# Fitting a minibinder to the helices of FliS

A tyrosine projects from a helical face of the flagellar protein FliS, amid hydrophobic side chains bordered by charged ones. That face was the site for a 68-residue minibinder. The structures were computed, and every statement about binding was inferred from them rather than measured.

Target sequence: MSKLNQYKKSEISQKKEAAEPHEIIHELLSQLNKNLSDAIKNIDKGKIDDAKEKARKAESIAYALQNCLNMRDGGEIAENLNYLYRHIRFAAKNLLEKEKTELLTSAHFVSNEILEGWKGMNSSVA

Starting binder: MKKYRGYTEEELEEVVKISKKVFKEAKEEGYDEVFEKLYSEDPKKGALIFDAILWDLFKSPGFKKFLK

The two are predicted to dock like this:
């Protein structure tokens, strides 16, 4: 399977039983952050259906990120990431199911903080 | 003295303790149901839980090892 081809916009629809390479997680986090940002922009423009499309993608990406977690060996980091991804999914579902938008800013902030932290982990030199 | 998003470390530690109880309840009863109740009671309290979890994540020794 070509892992690089999986980072394209909406192709991440996958269950990974093994630990994901750091670069794949980085791409998933980047797409998650972008879809949440786009959802908020569409809400600001009154384009609720377009915002829901972005939220649907964000929910799917967060679910994929949860499935990439090594809960057995990941300890507190994996556990905290799991809770943060569930928060993001909950915020997306609120928009999708109830057209409630107040949690999206928190979800976007969370996604950005995880992405920036993950990029720092990719730095190979101390 | 040092704050994260307007909260002291002492405040965040207390919220982390609360969050562990909430997450345990969520594992047993369903995340969506517990989080819906939590956010219905006080949206700011719900958001604070995840701010505290972010803080806890970033202070983790393994996570800090890779920060610049």
């Amino acid at each position: 399977m070509s892992k690089l081809n999986q980072y394209k916009k909406s192709e991440i629809s996958q269950k990974k039983e093994a630990a994901e390479p750091h670069e794949i997680i980085h791409e998933l986090l980047s797409q998650l952050n972008k879809n949440l940002s786009d959802a908020i922009k569409n809400i600001d423009k009154g384009k609720i259906d377009d915002a829901k499309e972005k939220a649907r993608k964000a929910e799917s990406i967060a679910y994929a990120l949860q499935n990439c977690l090594n809960m057995r060996d990941g300890g507190e980091i994996a556990e905290n990431l799991n809770y943060l991804y569930r928060h993001i999914r909950f915020a997306a579902k609120n928009l999708l199911e109830k057209e409630k938008t107040e949690l999206l800013t928190s979800a976007h902030f969370v996604s950005n903080e995880i992405l920036e932290g993950w990029k720092g982990m990719n730095s190979s030199v101390a | 003295m040092k704050k994260y998003r307007g909260y002291t470390e002492e405040e965040l530690e207390e919220v982390v303790k609360i969050s562990k109880k909430v997450f345990k309840e969520a594992k047993e009863e369903g995340y969506d149901e517990v989080f819906e109740k939590l956010y219905s009671e006080d949206p700011k309290k719900g958001a604070l839980i995840f701010d505290a979890i972010l803080w806890d994540l970033f202070k983790s020794p393994g996570f800090k090892k890779f920060l610049k």

That tyrosine, FliS Tyr83, initially met Phe23, Tyr31 and Phe50, from the binder's first, second and third helices respectively. Each round made a mutation in the binder and compared it with the parent sequence, the best design up to that point.

## Round 1: Phe23Met

Phe23Met, in the first helix, gave a better predicted binder and was carried forward. Methionine lay against FliS Tyr83 as phenylalanine had, while binder Phe35, Tyr39 and Ile53 gained packing with target Arg86, His87 and Tyr83, respectively. A flexible chain may have let these other residues settle closer than a rigid ring allowed.

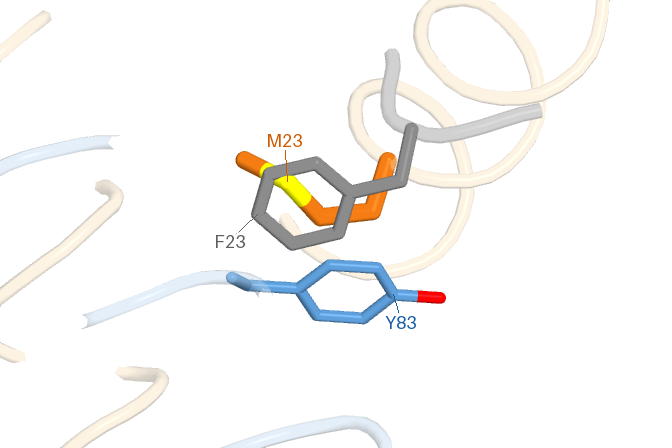
Phe23Met beside FliS Tyr83, with the old side chain gray, the new one orange and the target blue. Throughout, dashed lines are the polar contacts of just the one model drawn; only those that persist from model to model count as bonds in the text.

## Round 2: Leu67Phe

Predicted affinity fell with Leu67Phe, near the binder's C-terminus, and leucine stayed. It had rested on target Gly117 and Gly120. The variant could not be placed reliably on FliS, so no new contacts were available to explain the decline.

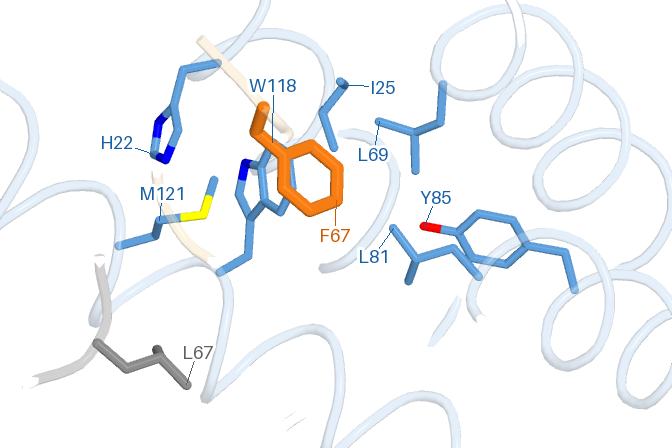
Leu67Phe laid onto the parent's pose, with FliS residues including Leu81, Trp118 and Met121.

## Round 3: Gly62Phe

Gly62Phe, in the C-terminal loop, had a neutral predicted effect and was set aside. Glycine had only grazed target Ile77, whereas phenylalanine reached target Met121. An extra hydrophobic contact was therefore not enough to improve the design.

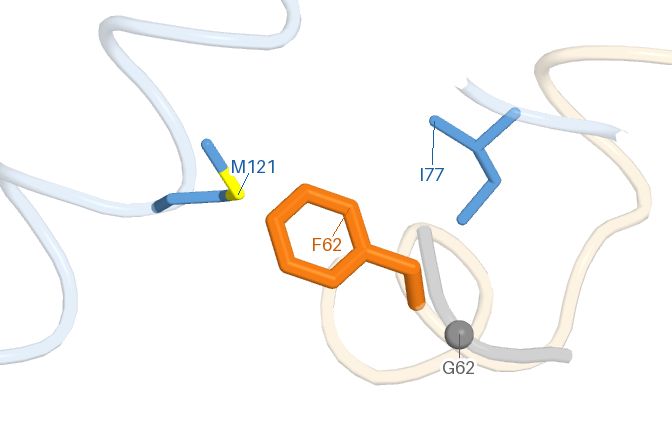
Gly62Phe with FliS Ile77 and Met121.

## Round 4: Ile53Thr

With Ile53Thr, in the third helix, the modelled interface improved, and threonine entered the parent sequence. Both side chains touched FliS Asn80, Tyr83 and Leu84. The gains lay elsewhere: binder Val22 met target Tyr83, while target Glu79 gained packing from binder Met23 and a salt bridge from binder Lys27. The smaller residue perhaps allowed the first helix to shift.

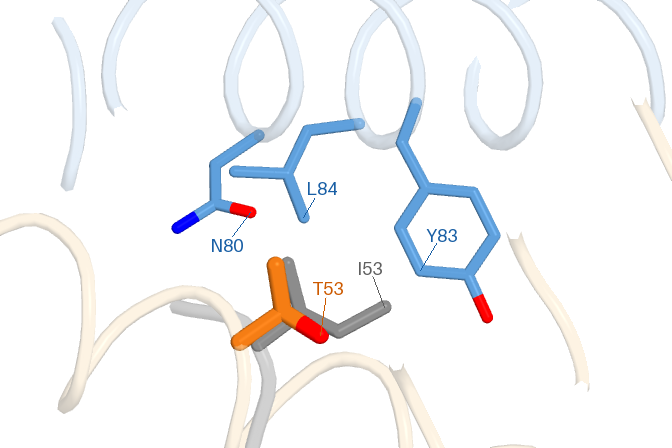
Ile53Thr with FliS Asn80, Tyr83 and Leu84.

## Round 5: Phe35Ile

Phe35Ile, in the second helix, produced a far poorer predicted binder and was discarded. Phenylalanine had spanned target Tyr83, Arg86, His87 and Phe90, but the variant had no dependable binding position. A short, branched side chain probably could not replace a flat ring across this largely aromatic patch.

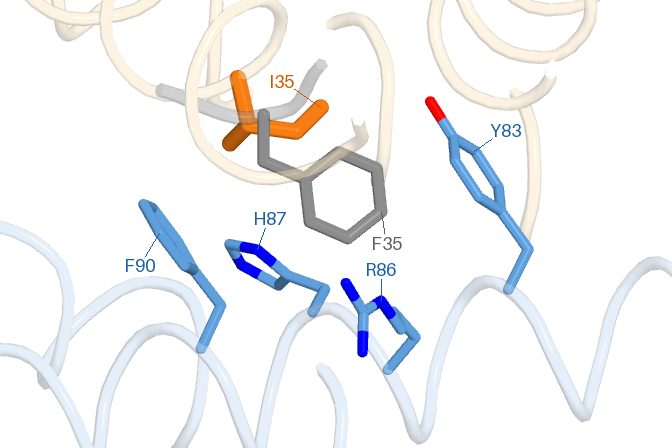
Phe35Ile with FliS Tyr83, Arg86, His87 and Phe90.

## Round 6: Lys64Arg

Lys64Arg left predicted affinity about level and was not adopted. Lysine had leaned on target Met121 from the C-terminal loop, while arginine kept the charge but found no consistent partner. The lysine contact apparently contributed little.

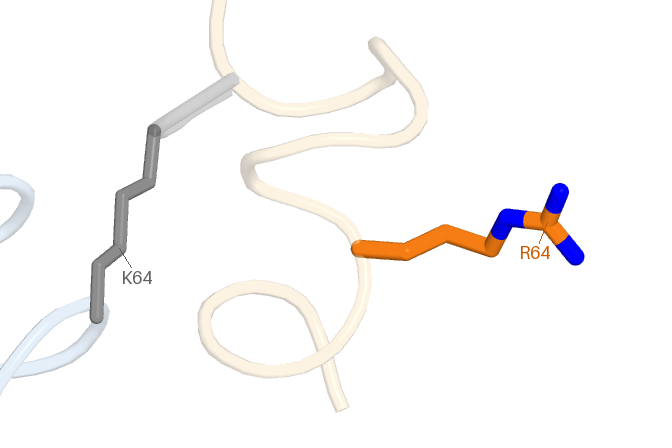
Lys64Arg with the old binder laid onto the new pose and no FliS residue near enough to draw.

## Round 7: Phe35Trp

The modelled interaction became weaker with Phe35Trp, so phenylalanine remained. Tryptophan covered the same target residues, but binder Val22 and Ser60 lost contact with FliS Tyr83 and Ile77, and binder Tyr31 lost its hydrogen bond to FliS Asn82. The larger ring may have fitted only by displacing other parts of the binder.

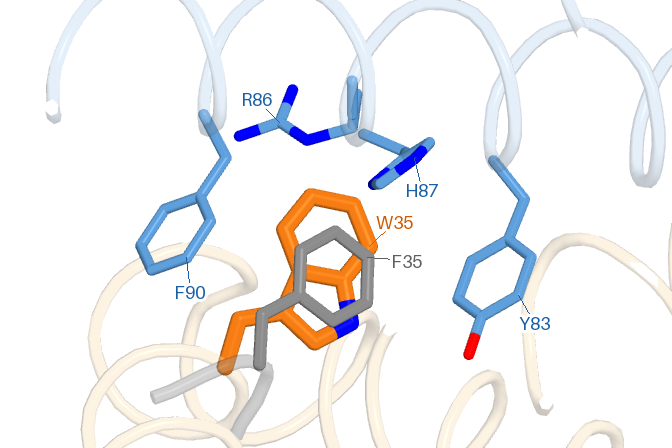
Phe35Trp with FliS Tyr83, Arg86, His87 and Phe90.

## Round 8: Phe50Leu

Phe50Leu, in the third helix, raised predicted affinity sharply and was kept. Phenylalanine had touched target Tyr83, Leu84 and His87, of which leucine retained only His87. Binder Ile49 now reached target Tyr83, and binder Phe66 reached target Glu116 and Gly117, although other contacts disappeared, including binder Tyr4's hydrogen bond to target Glu113. Relief of crowding was a plausible reason, but the contacts alone did not explain so large a gain.

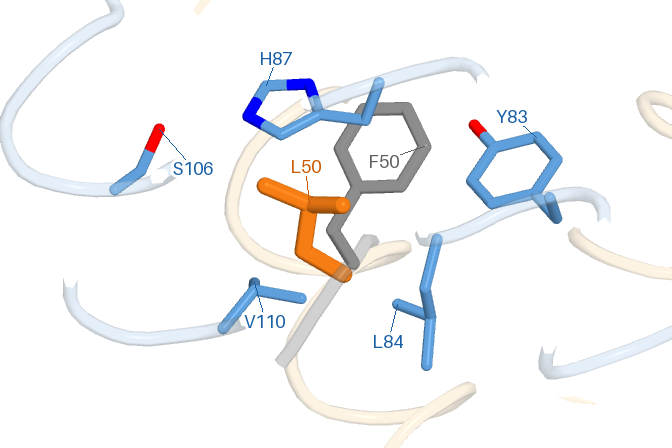
Phe50Leu with FliS Tyr83, Leu84, His87, Ser106 and Val110.

## Round 9: Asp32Thr

Asp32Thr, in the second helix, made little difference to predicted binding, and the parent sequence stood. Aspartate had contacted FliS Phe90 and formed a salt bridge with FliS Lys93; threonine merely brushed the ring. The charge pair seemed dispensable, as often happens where water competes for both partners.

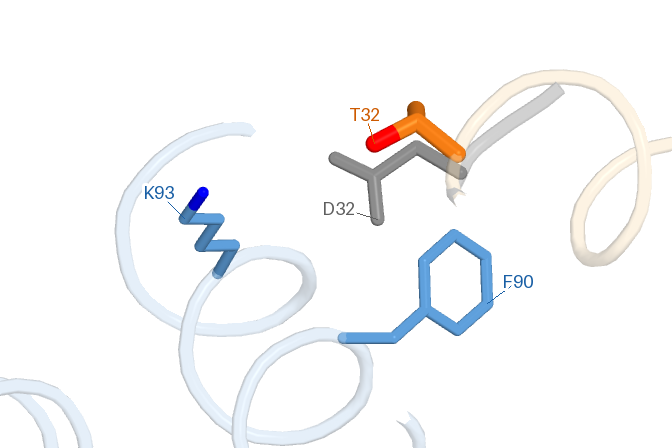
Asp32Thr with FliS Phe90 and Lys93.

## Round 10: Leu50Val

Leu50Val yielded a comparable predicted binder, and leucine was retained. Valine still met target His87, though binder Asp32 and Tyr39 lost packing against target Phe90 and His87. The position apparently tolerated a somewhat shorter branched side chain.

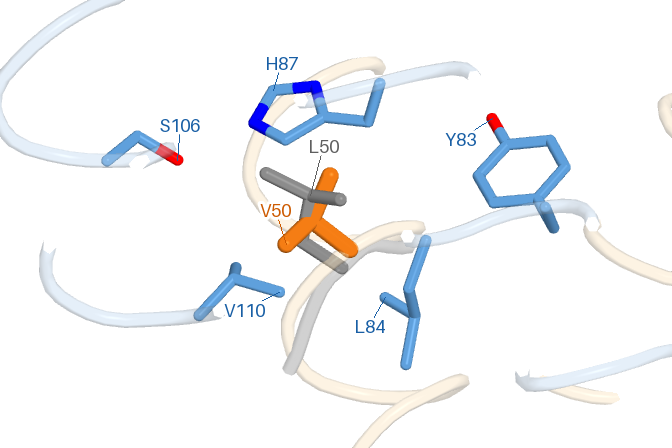
Leu50Val with FliS Tyr83, Leu84, His87, Ser106 and Val110.

## Round 11: Tyr31Gln

With Tyr31Gln, in the second helix, the modelled interface deteriorated severely, and the mutation was dropped. Glutamine still lay against target Arg86 and hydrogen-bonded to it, whereas tyrosine had bonded to target Asn82. The first helix gained some contacts but lost others, including the salt bridge from binder Lys27 to target Glu79. A flexible amide may have lacked the bracing that a ring supplied.

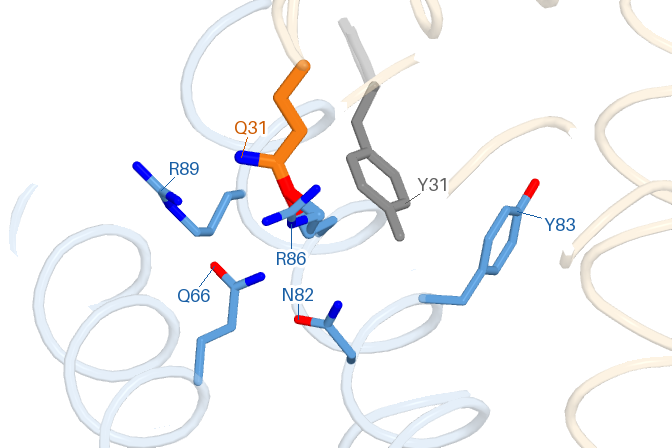
Tyr31Gln with FliS Gln66, Asn82, Tyr83, Arg86 and Arg89.

## Round 12: Val22Ile

Predicted affinity held steady with Val22Ile, in the first helix, so valine stayed. The added carbon turned a glancing contact with FliS Tyr83 into fuller packing, without evident benefit.

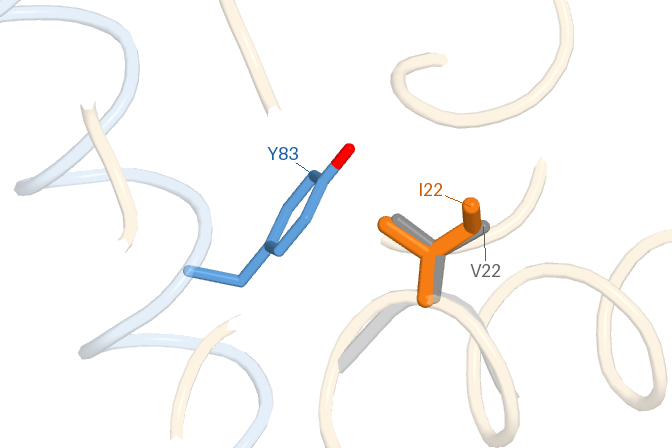
Val22Ile beside FliS Tyr83.

## Round 13: Phe66Pro

Phe66Pro, in the C-terminal loop, left the modelled interaction about as strong and was not carried forward. Phenylalanine had lain across target Glu113, Glu116 and Gly117, while proline made no lasting contact. Binder Tyr4 regained its hydrogen bond to target Glu113, so either that compensated or the ring had contributed little.

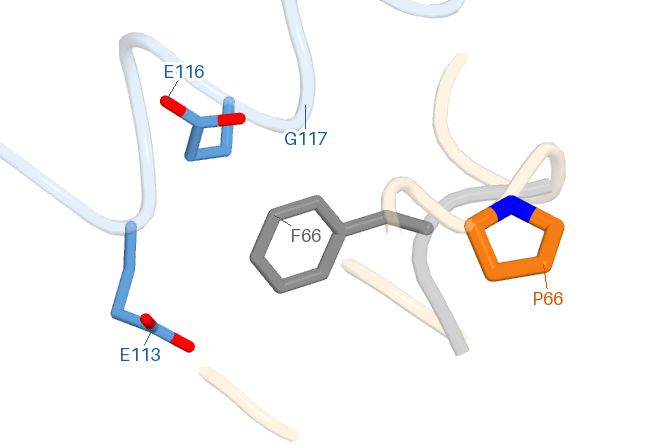
Phe66Pro with FliS Glu113, Glu116 and Gly117.

## Round 14: Thr53Ile

Thr53Ile, reversing round 4, had a positive predicted effect and joined the parent sequence. The position still touched FliS Asn80, Tyr83 and Leu84, but binder Val22, Tyr31 and Leu50 all gained packing against that tyrosine. The backgrounds of the two rounds differed only at binder position 50. Threonine may have eased crowding beside phenylalanine, while isoleucine better filled the room beside leucine, one helical turn away.

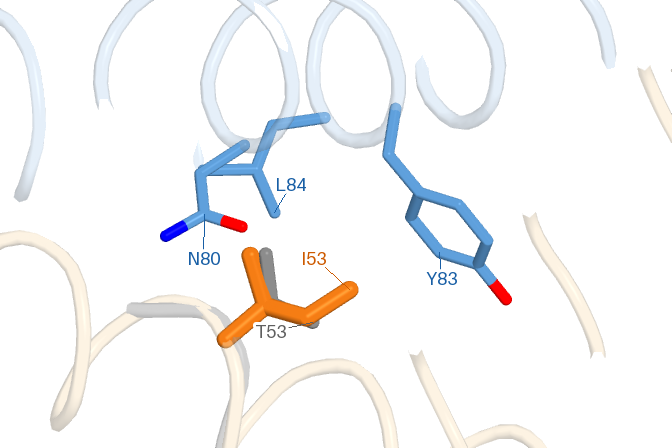
Thr53Ile with FliS Asn80, Tyr83 and Leu84.

## Round 15: Leu50Ala

Leu50Ala lowered predicted affinity steeply and was rejected. Leucine had by now reached target Tyr83, His87 and Val110, but alanine touched only His87. Despite some gains elsewhere, binder Tyr31 also lost its hold on target Asn82 and Tyr83. A lone methyl group probably left this space underfilled.

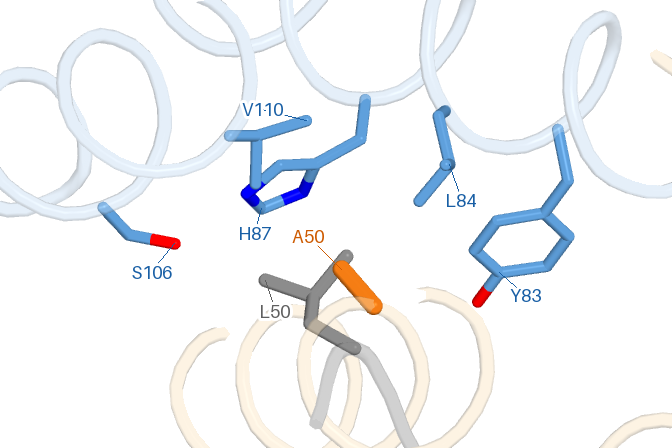
Leu50Ala with FliS Tyr83, Leu84, His87, Ser106 and Val110.

## Round 16: Tyr31Phe

The predicted effect of Tyr31Phe was neutral, and tyrosine remained. Removing the hydroxyl abolished the hydrogen bond to FliS Asn82 but preserved packing against FliS Tyr83 and Arg86. Together with the glutamine result, this suggested that the ring mattered more than the hydrogen bond.

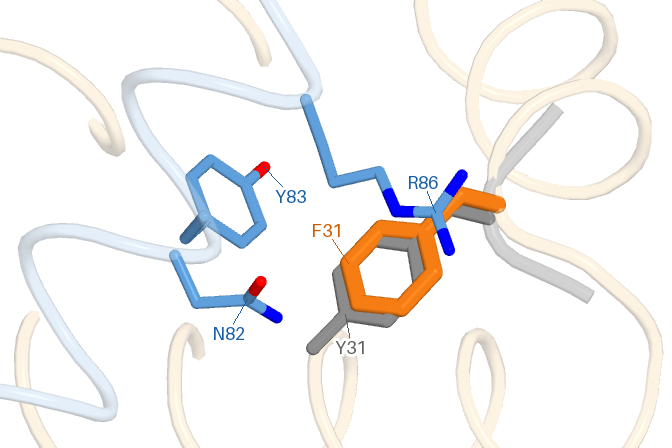
Tyr31Phe with FliS Asn82, Tyr83 and Arg86.

## The final design

The best design came from round 14 and was a far better predicted binder than the start, with a confidently modelled interface. It differed only by Phe23Met and Phe50Leu, since position 53 had returned to isoleucine.

Final binder: MKKYRGYTEEELEEVVKISKKVMKEAKEEGYDEVFEKLYSEDPKKGALILDAILWDLFKSPGFKKFLK

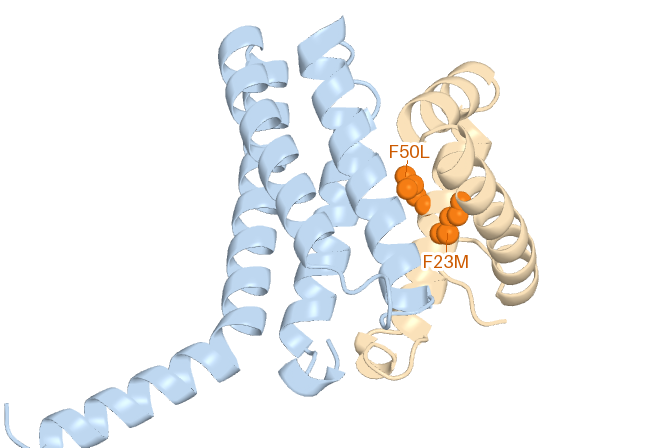
The final complex, with FliS pale blue, the binder pale orange and side chains differing from the start as orange spheres.

## What the predictions favored

The predictions favored closely fitted hydrophobic packing around FliS Tyr83, Arg86, His87 and Phe90. On the binder, that meant methionine over phenylalanine at 23, an aromatic ring at 31, phenylalanine at 35, and leucine at 50 paired with isoleucine at 53. Valine also served at 50 when tested beside Thr53. Binder Tyr39, Leu54 and Leu57 extended the interface but were never varied.

The changes to avoid were isoleucine or tryptophan at 35, glutamine at 31, phenylalanine at 67, and a residue as bulky as phenylalanine or as small as alanine at 50. The substitutions tried at 22, 32, 62, 64 and 66 mattered little. Predicted affinity seemed to depend most on side chains whose size and shape suited both the aromatic patch of FliS and their own neighbors on the binder.